The starting design is a 75-residue minibinder with three helices, set against an FAD/NAD(P)-binding domain-containing protein from Oxalobacteraceae. All structures and binding outcomes here are computed predictions, and none has been measured in an experiment.

Target sequence: MEQAEPLDCVVVGAGAAGLTCAIYLARFRRRIAVIDSGASRLLSIPTSHNYPGFAGGIHGDDILQRLRAQATHYGIGVTAGVAEHIERCDDGCFAVTVDRAQWRTRTVILATGVLDVEPTLPDVKRAVAQGCVRYCPICDGYEAIDKKIAVLGRDKSGLAESLFLNHFTADVSLFALHGELRMTDEDRARLARSSVRAVPHTVARLTFDERGAMTVWLDNGQFEHFDVVYVALGTLVNSGLAQMLGASCTDNGELLVDSHQQTSVDGLYAAGDIVAGLNQITVAMGQAAIAATAVHNRLRG

Starting binder: MTEEEIRARLARLRRNRALYRKILAESETDNAMLNAYFAFYPPPLKDASKAKKRRVLKYLLNEAEVHIVHYEGRL

Predicted starting complex, target first:
């Protein structure tokens, strides 16, 4: 049975981290494939104001288009699909499966990122697209200065995001989306030292009109209007492929990596939001540069 | 992705969700399906405790469920 030469690296995911990895590796003249499902978190960012180099901000899809153009310049093609399985071969390579096709490769970089856990409330996707529902206070808390803010939470992350936003505006209200907020005595003390209002009623639904007005409807029949709603329900880390290979992760599924972005699995690297740490585009790109360079150096010798 | 590709992906995710739910439910009293599912994985996971195998499978189930919602929203 004839076997083709393995690729040097398969990059899984073509967001900021994945495309940065691919650009670096192509410039190192490595044989690579990029596999992408089309579910980049960049497509959900209306405008990034903290991505350097763009004084007026930049839309997430513009960032993605620029990265894709740069990748195309180096002849990088992206294979559409979902990598559903990765296995270690007898020769120490990996086999990456997309549908019924396999790529044999010496190394893998996982750049599959996260998905924000979405509320089951109607119209949430349109509200996100219009910037009235948001997930990332680090990204846009500045644009919430002096605004009336709702935070939809479930646990300690809801309180943490509320306190972060409280730096930008005194008018922050924390709501439970499903059930009651669970708070320790320490959490209650932190809340008491802030101007954050914890609302004792559960959100029944969220509505959004054509003018961008957000309304939070409570289970007691009352409602309140807000300028912006932040959703603090957490993220799903897309690390299932790595976990099936036995890679070490946090309780939330974030991959643990060394200083060269290698996971606990030899030859398996990760970059971007899939990795434990700060979930920001600039961090993802820095991690991608480190991972791609480490892969190149591994393969040199 | 085309609508056809999204629907194909959803069908696969829904089959996986159903499988994971069944394995997890039966593993409360009988480990045969749980052990069979992990039988072909490398020794760290193949030989892992019931608790570790269930934790990974719960993660995969949650992953499938969140992705189903995501792709349903793109139709």
């Amino acid at each position: 049975m004839e076997q083709a030469e393995p690729l040097d690296c398969v990059v899984v995911g073509a967001g900021a981290a994945g495309l940065t990895c691919a650009i670096y590796l192509a410039r190192f003249r490595r044989r690579i494939a990029v596999i992408d499902s089309g579910a980049s978190r960049l497509l959900s960012i209306p405008t990034s104001h903290n991505y350097p180099g763009f004084a007026g901000g930049i839309h997430g899809d513009d960032i993605l288009q620029r990265l894709r153009a740069q990748a195309t310049h180096y002849g990088i093609g992206v294979t559409a699909g979902v990598a559903e399985h990765i296995e270690r071969c007898d020769d120490g390579c990996f086999a990456v499966t997309v549908d019924r096709a396999q790529w044999r490769t010496r190394t893998v970089i996982l750049a599959t990122g996260v998905l924000d856990v979405e509320p089951t409330l109607p119209d949430v996707k349109r509200a996100v697209a219009q910037g009235c529902v948001r997930y990332c206070p680090i990204c846009d808390g500045y644009e919430a200065i002096d605004k009336k803010i709702a935070v939809l939470g479930r646990d300690k992350s809801g309180l943490a995001e509320s306190l972060f936003l409280n730096h930008f505006t005194a008018d922050v209200s924390l709501f439970a989306l499903h059930g009651e907020l669970r708070m320790t005595d320490e959490d209650r003390a932190r809340l008491a030292r802030s101007s954050v209002r914890a609302v004792p009623h559960t959100v029944a639904r969220l509505t959004f009109d054509e003018r961008g007005a957000m309304t939070v409807w409570l289970d007691n029949g009352q409602f309140e209007h807000f300028d912006v709603v932040y959703v603090a329900l957490g993220t799903l880390v897309n690390s299932g492929l790595a976990q099936m290979l036995g890679a070490s992760c946090t309780d939330n599924g974030e991959l643990l990596v060394d200083s060269h972005q290698q996971t606990s699995v030899d030859g398996l690297y990760a970059a971007g939001d899939i990795v434990a740490g700060l979930n920001q585009i600039t961090v993802a790109m820095g991690q991608a540069a480190i991972a791609a360079t480490a892969v190149h150096n591994r393969l040199r010798g | 992705m085309t609508e056809e590709e999204i629907r194909a992906r959803l069908a696969r995710l829904r089959r996986n969700r159903a499988l994971y739910r069944k394995i997890l439910a039966e593993s409360e009293t009988d480990n045969a399906m749980l052990n069979a599912y992990f039988a072909f994985y490398p020794p760290p996971l193949k030989d892992a405790s019931k608790a570790k195998k269930r934790r990974v499978l719960k993660y995969l189930l949650n992953e499938a469920e969140v992705h189903i919602v995501h792709y349903e929203g793109r139709l």

Helix 3 supplies much of the interface, running from Tyr59 to His70 across target Gln243, Gly240, Leu236 and Leu115. Binder Tyr37, Phe38, Tyr41, Leu45 and Leu60 gather around target Met244. From helix 1, Arg9 and Arg12 form salt bridges with target Glu84, and Arg12 also pairs with target Asp99. Each trial makes one mutation in the parent, meaning the best design so far.

## Trial 1: Position 60

Leu60 to Asp is predicted to bind far worse. The helix 3 leucine rests against target Gly240 and Met244, whereas the variant cannot be placed reliably. Burying a carboxylate in this nonpolar spot is probably too costly.

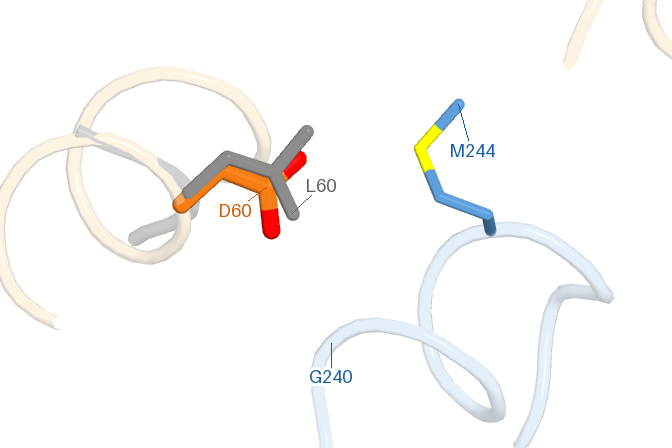
Leu60 to Asp overlaid on the parent's pose, with the old side chain gray, the new one orange, and target Gly240 and Met244 blue. In every panel, a dashed line is a polar contact in that particular model; a bond that most other predictions lack is treated as absent in the text.

## Trial 2: Position 62

Changing Asn62 to Tyr is expected to help. The asparagine in helix 3 only grazes target Leu236, while tyrosine lies against it, plausibly covering more hydrophobic surface. This variant becomes the parent.

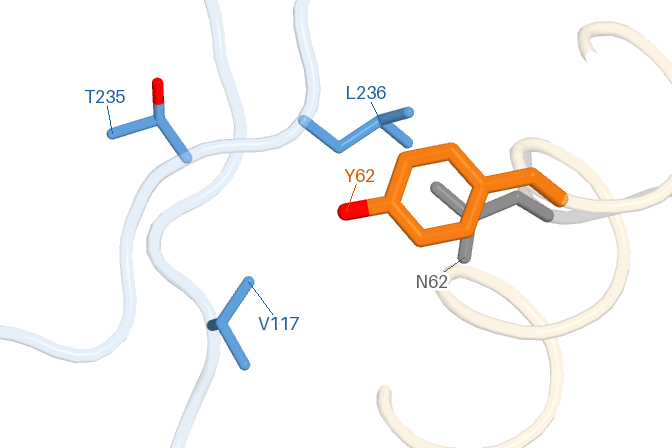
Asn62 to Tyr beside target Val117, Thr235 and Leu236.

## Trial 3: Position 59

With Tyr59 to Leu, predicted binding is far worse. In the parent, the tyrosine sits among target Leu236, Gln243 and Gly253 and hydrogen-bonds to the backbone of target Val237. The variant has no dependable pose, perhaps because leucine offers neither the ring nor the hydroxyl.

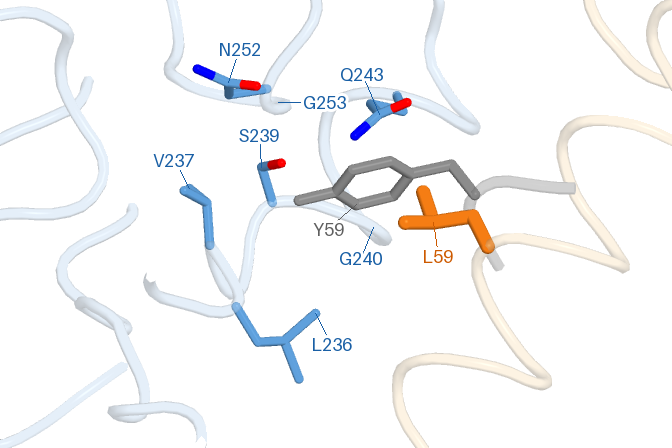
Tyr59 to Leu with target Leu236, Val237, Gln243 and Gly253.

## Trial 4: Position 62

Tyr62 to Leu is predicted to bind about as well as the parent. Both side chains lean on target Leu236, which suggests that nonpolar contact matters here more than aromaticity. Tyr62 stays.

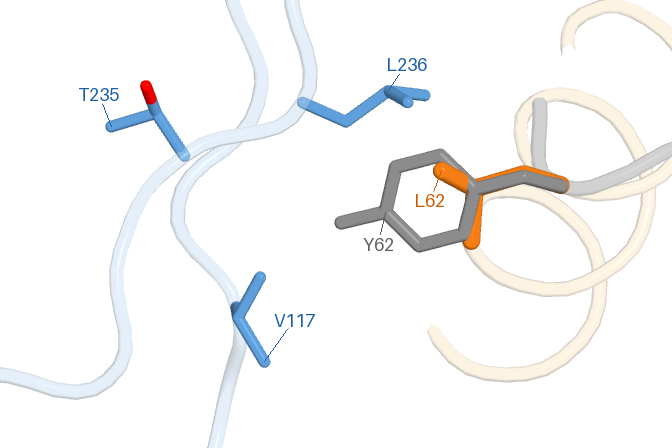
Tyr62 to Leu near target Val117, Thr235 and Leu236.

## Trial 5: Position 67

Mutating His67 to Tyr in helix 3 is expected to hurt. Tyrosine keeps the histidine's contact with target Leu115 and its hydrogen bond to target Asn238, and adds packing against target Leu236 and Asn238. Elsewhere, though, binder Arg12 loses its salt bridge to target Asp99, and binder Glu63 its hydrogen bond to target Gly240. Those losses may outweigh the local gain.

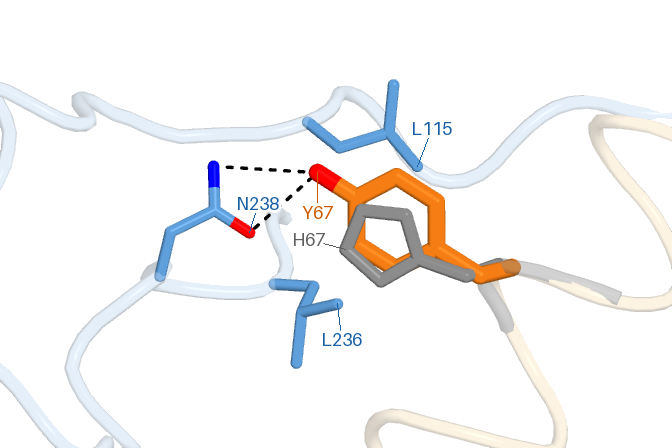
His67 to Tyr among target Leu115, Leu236 and Asn238.

## Trial 6: Position 12

The charge reversal Arg12 to Glu is predicted to bind much worse. Arginine pairs with target Glu84 and Asp99, and with glutamate no convincing bound arrangement emerges. Repulsion from that acidic patch is the likely cause.

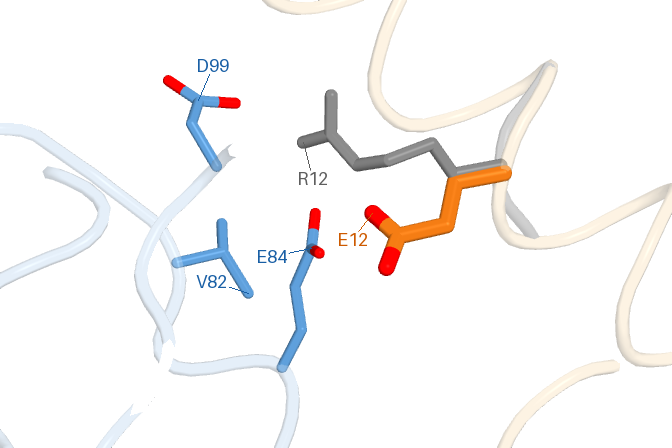
Arg12 to Glu overlaid on the parent's pose, with target Val82, Glu84 and Asp99.

## Trial 7: Position 60

Leu60 to Pro is expected to hurt badly. The leucine's fit against target Gly240 and Met244 gives way to an uncertain pose. Proline has less reach and lacks the backbone NH that a helix needs, so it may also distort helix 3.

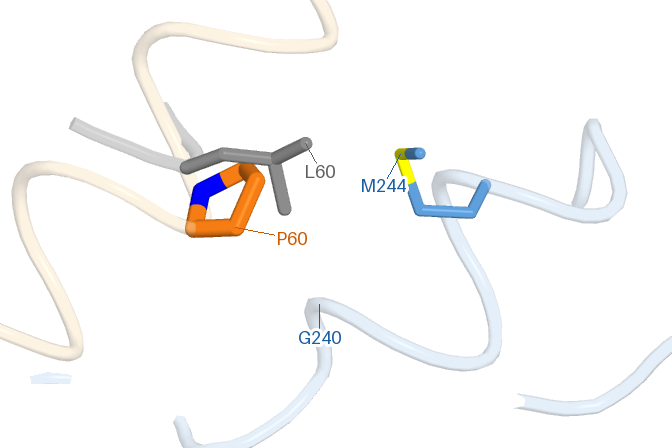
Leu60 to Pro next to target Gly240 and Met244.

## Trial 8: Position 42

Pro42 to Ala, in the loop after helix 2, is predicted to bind far better. Proline only brushes target Arg88 and Leu245, while alanine settles onto target Met244. The neighbors change too: binder Pro44 now meets target Leu245 and binder Leu45 meets target Gly246, while binder Phe38 and Tyr41 leave target Met244. Removing the proline's backbone constraint may let the loop seat more snugly. Ala42 is carried forward alongside Tyr62.

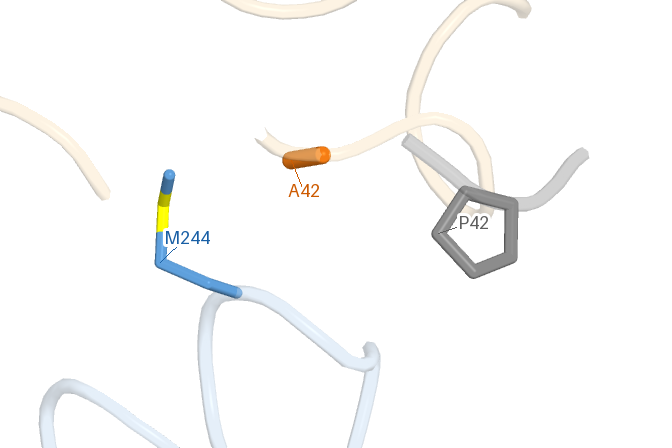
Pro42 to Ala at target Met244, with the old binder overlaid on the new pose.

## Trial 9: Position 73

Little change is predicted for Gly73 to Ala. The glycine, near the end of helix 3, makes no consistent contact, and alanine merely skims target Lys125. The position seems too peripheral for a methyl group to matter, and Gly73 stays.

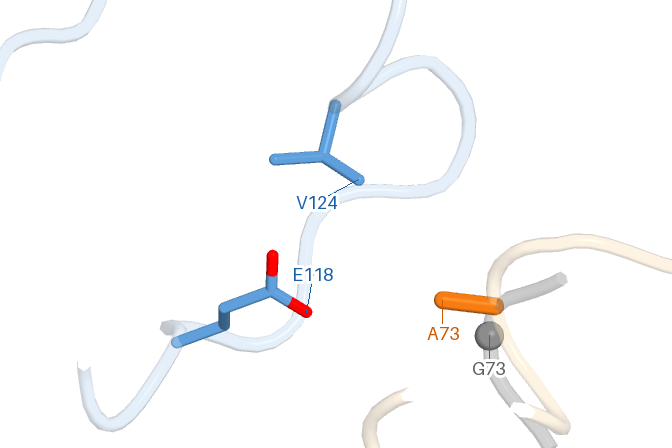
Gly73 to Ala with target Glu118 and Val124.

## Trial 10: Position 37

Tyr37 to Trp in helix 2 leaves predicted binding about the same. Either ring rests on target Met244, so the larger one apparently adds little. Binder Tyr41 loses its contact with target His85 at no evident net cost. The parent keeps Tyr37.

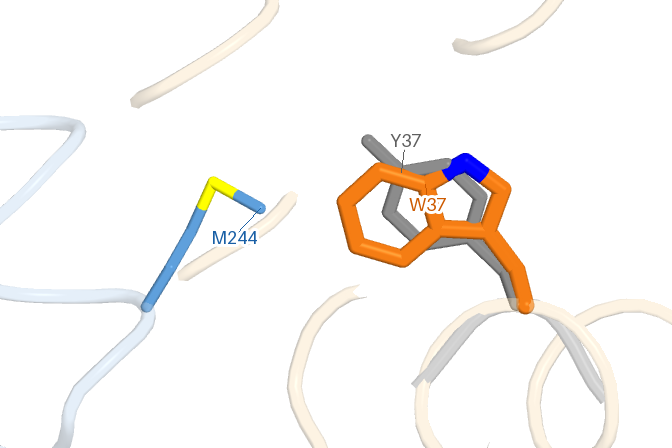
Tyr37 to Trp against target Met244.

## Trial 11: Position 63

Switching Glu63 to Phe is expected to hurt greatly. The helix 3 glutamate lies against target Leu236 and hydrogen-bonds to the backbone of target Gly240. Phenylalanine contacts target Leu236 and Asn238 but cannot make that bond. Binder Tyr59 gains backbone hydrogen bonds to target Ser239 and Gly240 while leaving target Gly253, and binder Leu60 and Tyr41 lose target Gly240 and His85, respectively. The rearrangement seems a poor substitute for the glutamate's polar anchor.

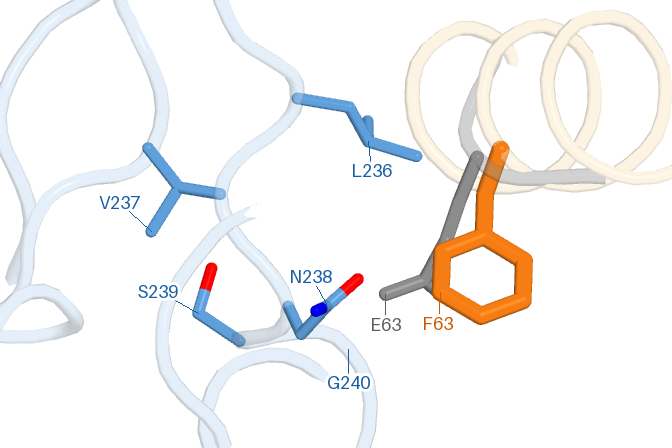
Glu63 to Phe along target Leu236 through Gly240.

## Trial 12: Position 40

A design with Phe40 to Arg is predicted to bind better. Neither residue at this helix 2 position makes a lasting contact with the target, so the contacts do not explain the gain. Arg40 joins Ala42 and Tyr62 in the parent.

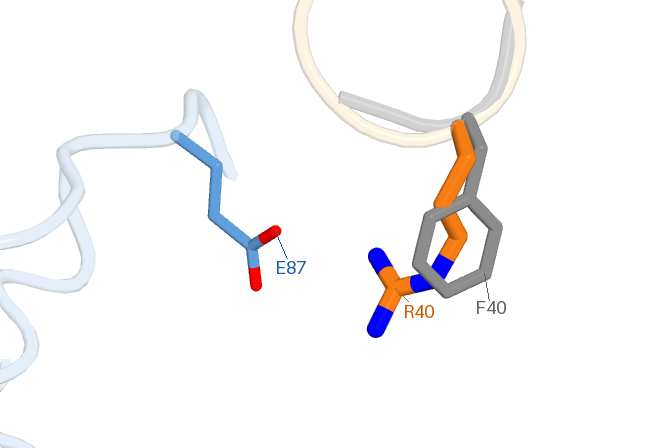
Phe40 to Arg shown with target Glu87.

## Trial 13: Position 44

Pro44 to Ala is expected to be roughly neutral. The loop proline sits against target Leu245, whereas alanine only grazes target Met244 and Leu245. A new contact between binder Val56 and target Gln243 may offset the loss. Pro44 is retained.

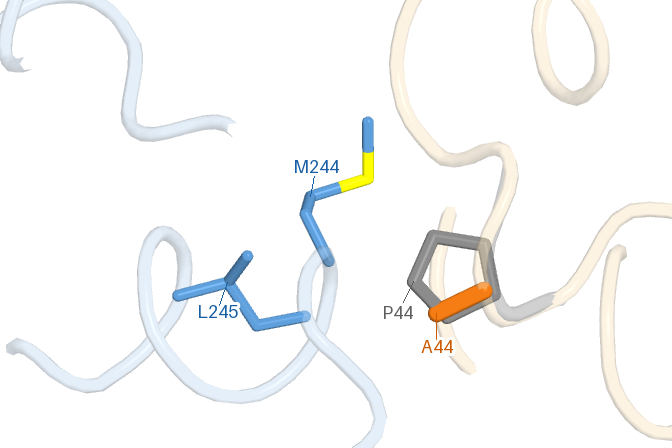
Pro44 to Ala beside target Met244 and Leu245.

## Trial 14: Position 67

His67 to Trp is predicted to bind much like the parent. Tryptophan preserves the contact with target Leu115 and the hydrogen bond to target Asn238, and adds packing against target Ala39, Leu236 and Asn238. Since this larger ring is tolerated, bulk alone is unlikely to explain the tyrosine result, although the parent has changed since then. His67 stays.

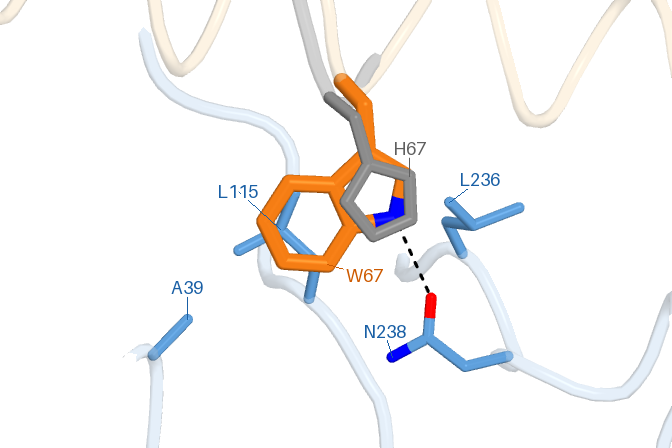
His67 to Trp among target Ala39, Leu115, Leu236 and Asn238.

## Trial 15: Position 59

Far worse binding is predicted for Tyr59 to Asn. Asparagine hydrogen-bonds to target Gln243, but gives up the bond to the target Val237 backbone and the packing against target Leu236, Gln243 and Gly253. Taken with the leucine variant, this suggests that the site needs tyrosine's combination of a broad ring and a polar tip.

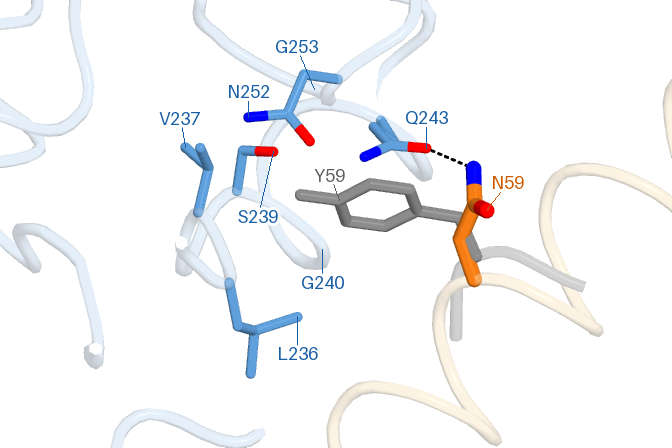
Tyr59 to Asn with target Leu236, Val237, Gln243 and Gly253.

## Trial 16: Position 1

Met1 to Ala is expected to make little difference. The N-terminal methionine has only a glancing contact with target Ser37, and alanine has no steady one, so there was probably little to lose. The parent is unchanged.

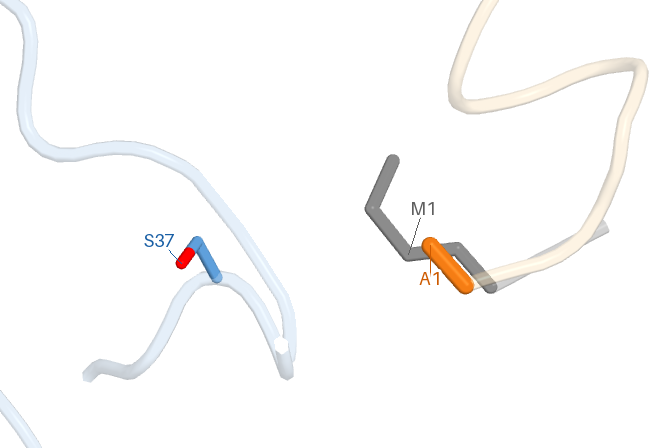
Met1 to Ala shown with target Ser37.

## Trial 17: Position 63

Shortening Glu63 to Asp is expected to hurt severely. Aspartate still contacts target Leu236, but the hydrogen bond to the target Gly240 backbone disappears, as does the one between binder His67 and target Asn238. Because the charge is the same, reach is the likely issue. Both aspartate and phenylalanine lose this position's backbone bond, which points to its importance.

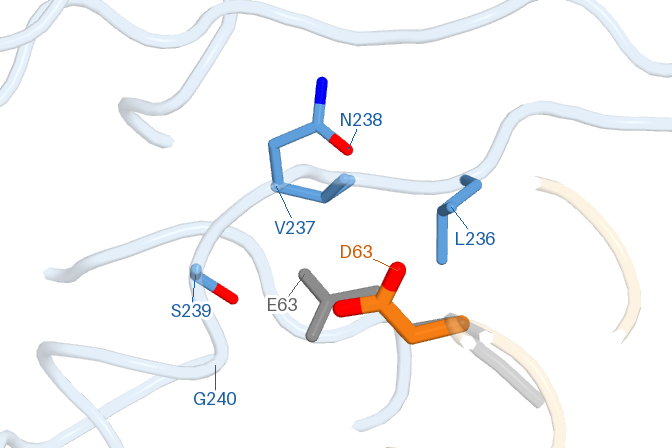
Glu63 to Asp along target Leu236 through Gly240.

## The best design and what the predictions favor

The best design comes from trial 12 and combines Phe40 to Arg, Pro42 to Ala and Asn62 to Tyr. It is predicted to bind far better than the start, with a confidently modelled interface.

Final binder: MTEEEIRARLARLRRNRALYRKILAESETDNAMLNAYFARYAPPLKDASKAKKRRVLKYLLYEAEVHIVHYEGRL

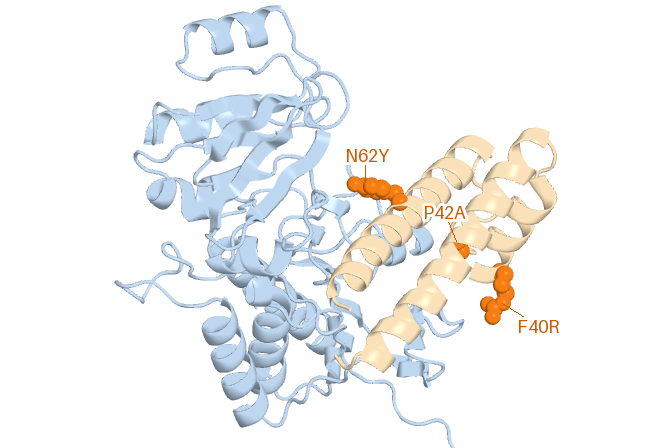
The whole final complex, with the target pale blue, the binder pale orange, and side chains that differ from the start as orange spheres.

Along helix 3, the predictions favor nonpolar packing combined with hydrogen bonds to the target's backbone. That means Tyr59 reaching target Val237, Glu63 reaching target Gly240, and Leu60 against target Met244. Binder position 62 suits tyrosine or leucine over target Leu236, and position 67 suits histidine or tryptophan beside target Leu115 and Asn238.

Elsewhere on the binder, they favor a positive Arg12 facing the acidic patch around target Glu84, and a small Ala42 on target Met244. Arginine is preferred to phenylalanine at position 40, for unclear reasons. Positions 1, 44 and 73 tolerate alanine, and position 37 accepts tyrosine or tryptophan.

The predictions argue against an acidic residue at binder position 12 or 60, proline at 42 or 60, and tyrosine at 67. They also warn against replacing Tyr59 or Glu63 with side chains that cannot keep their hydrogen bonds to the target's backbone, even when the swap looks as mild as glutamate to aspartate.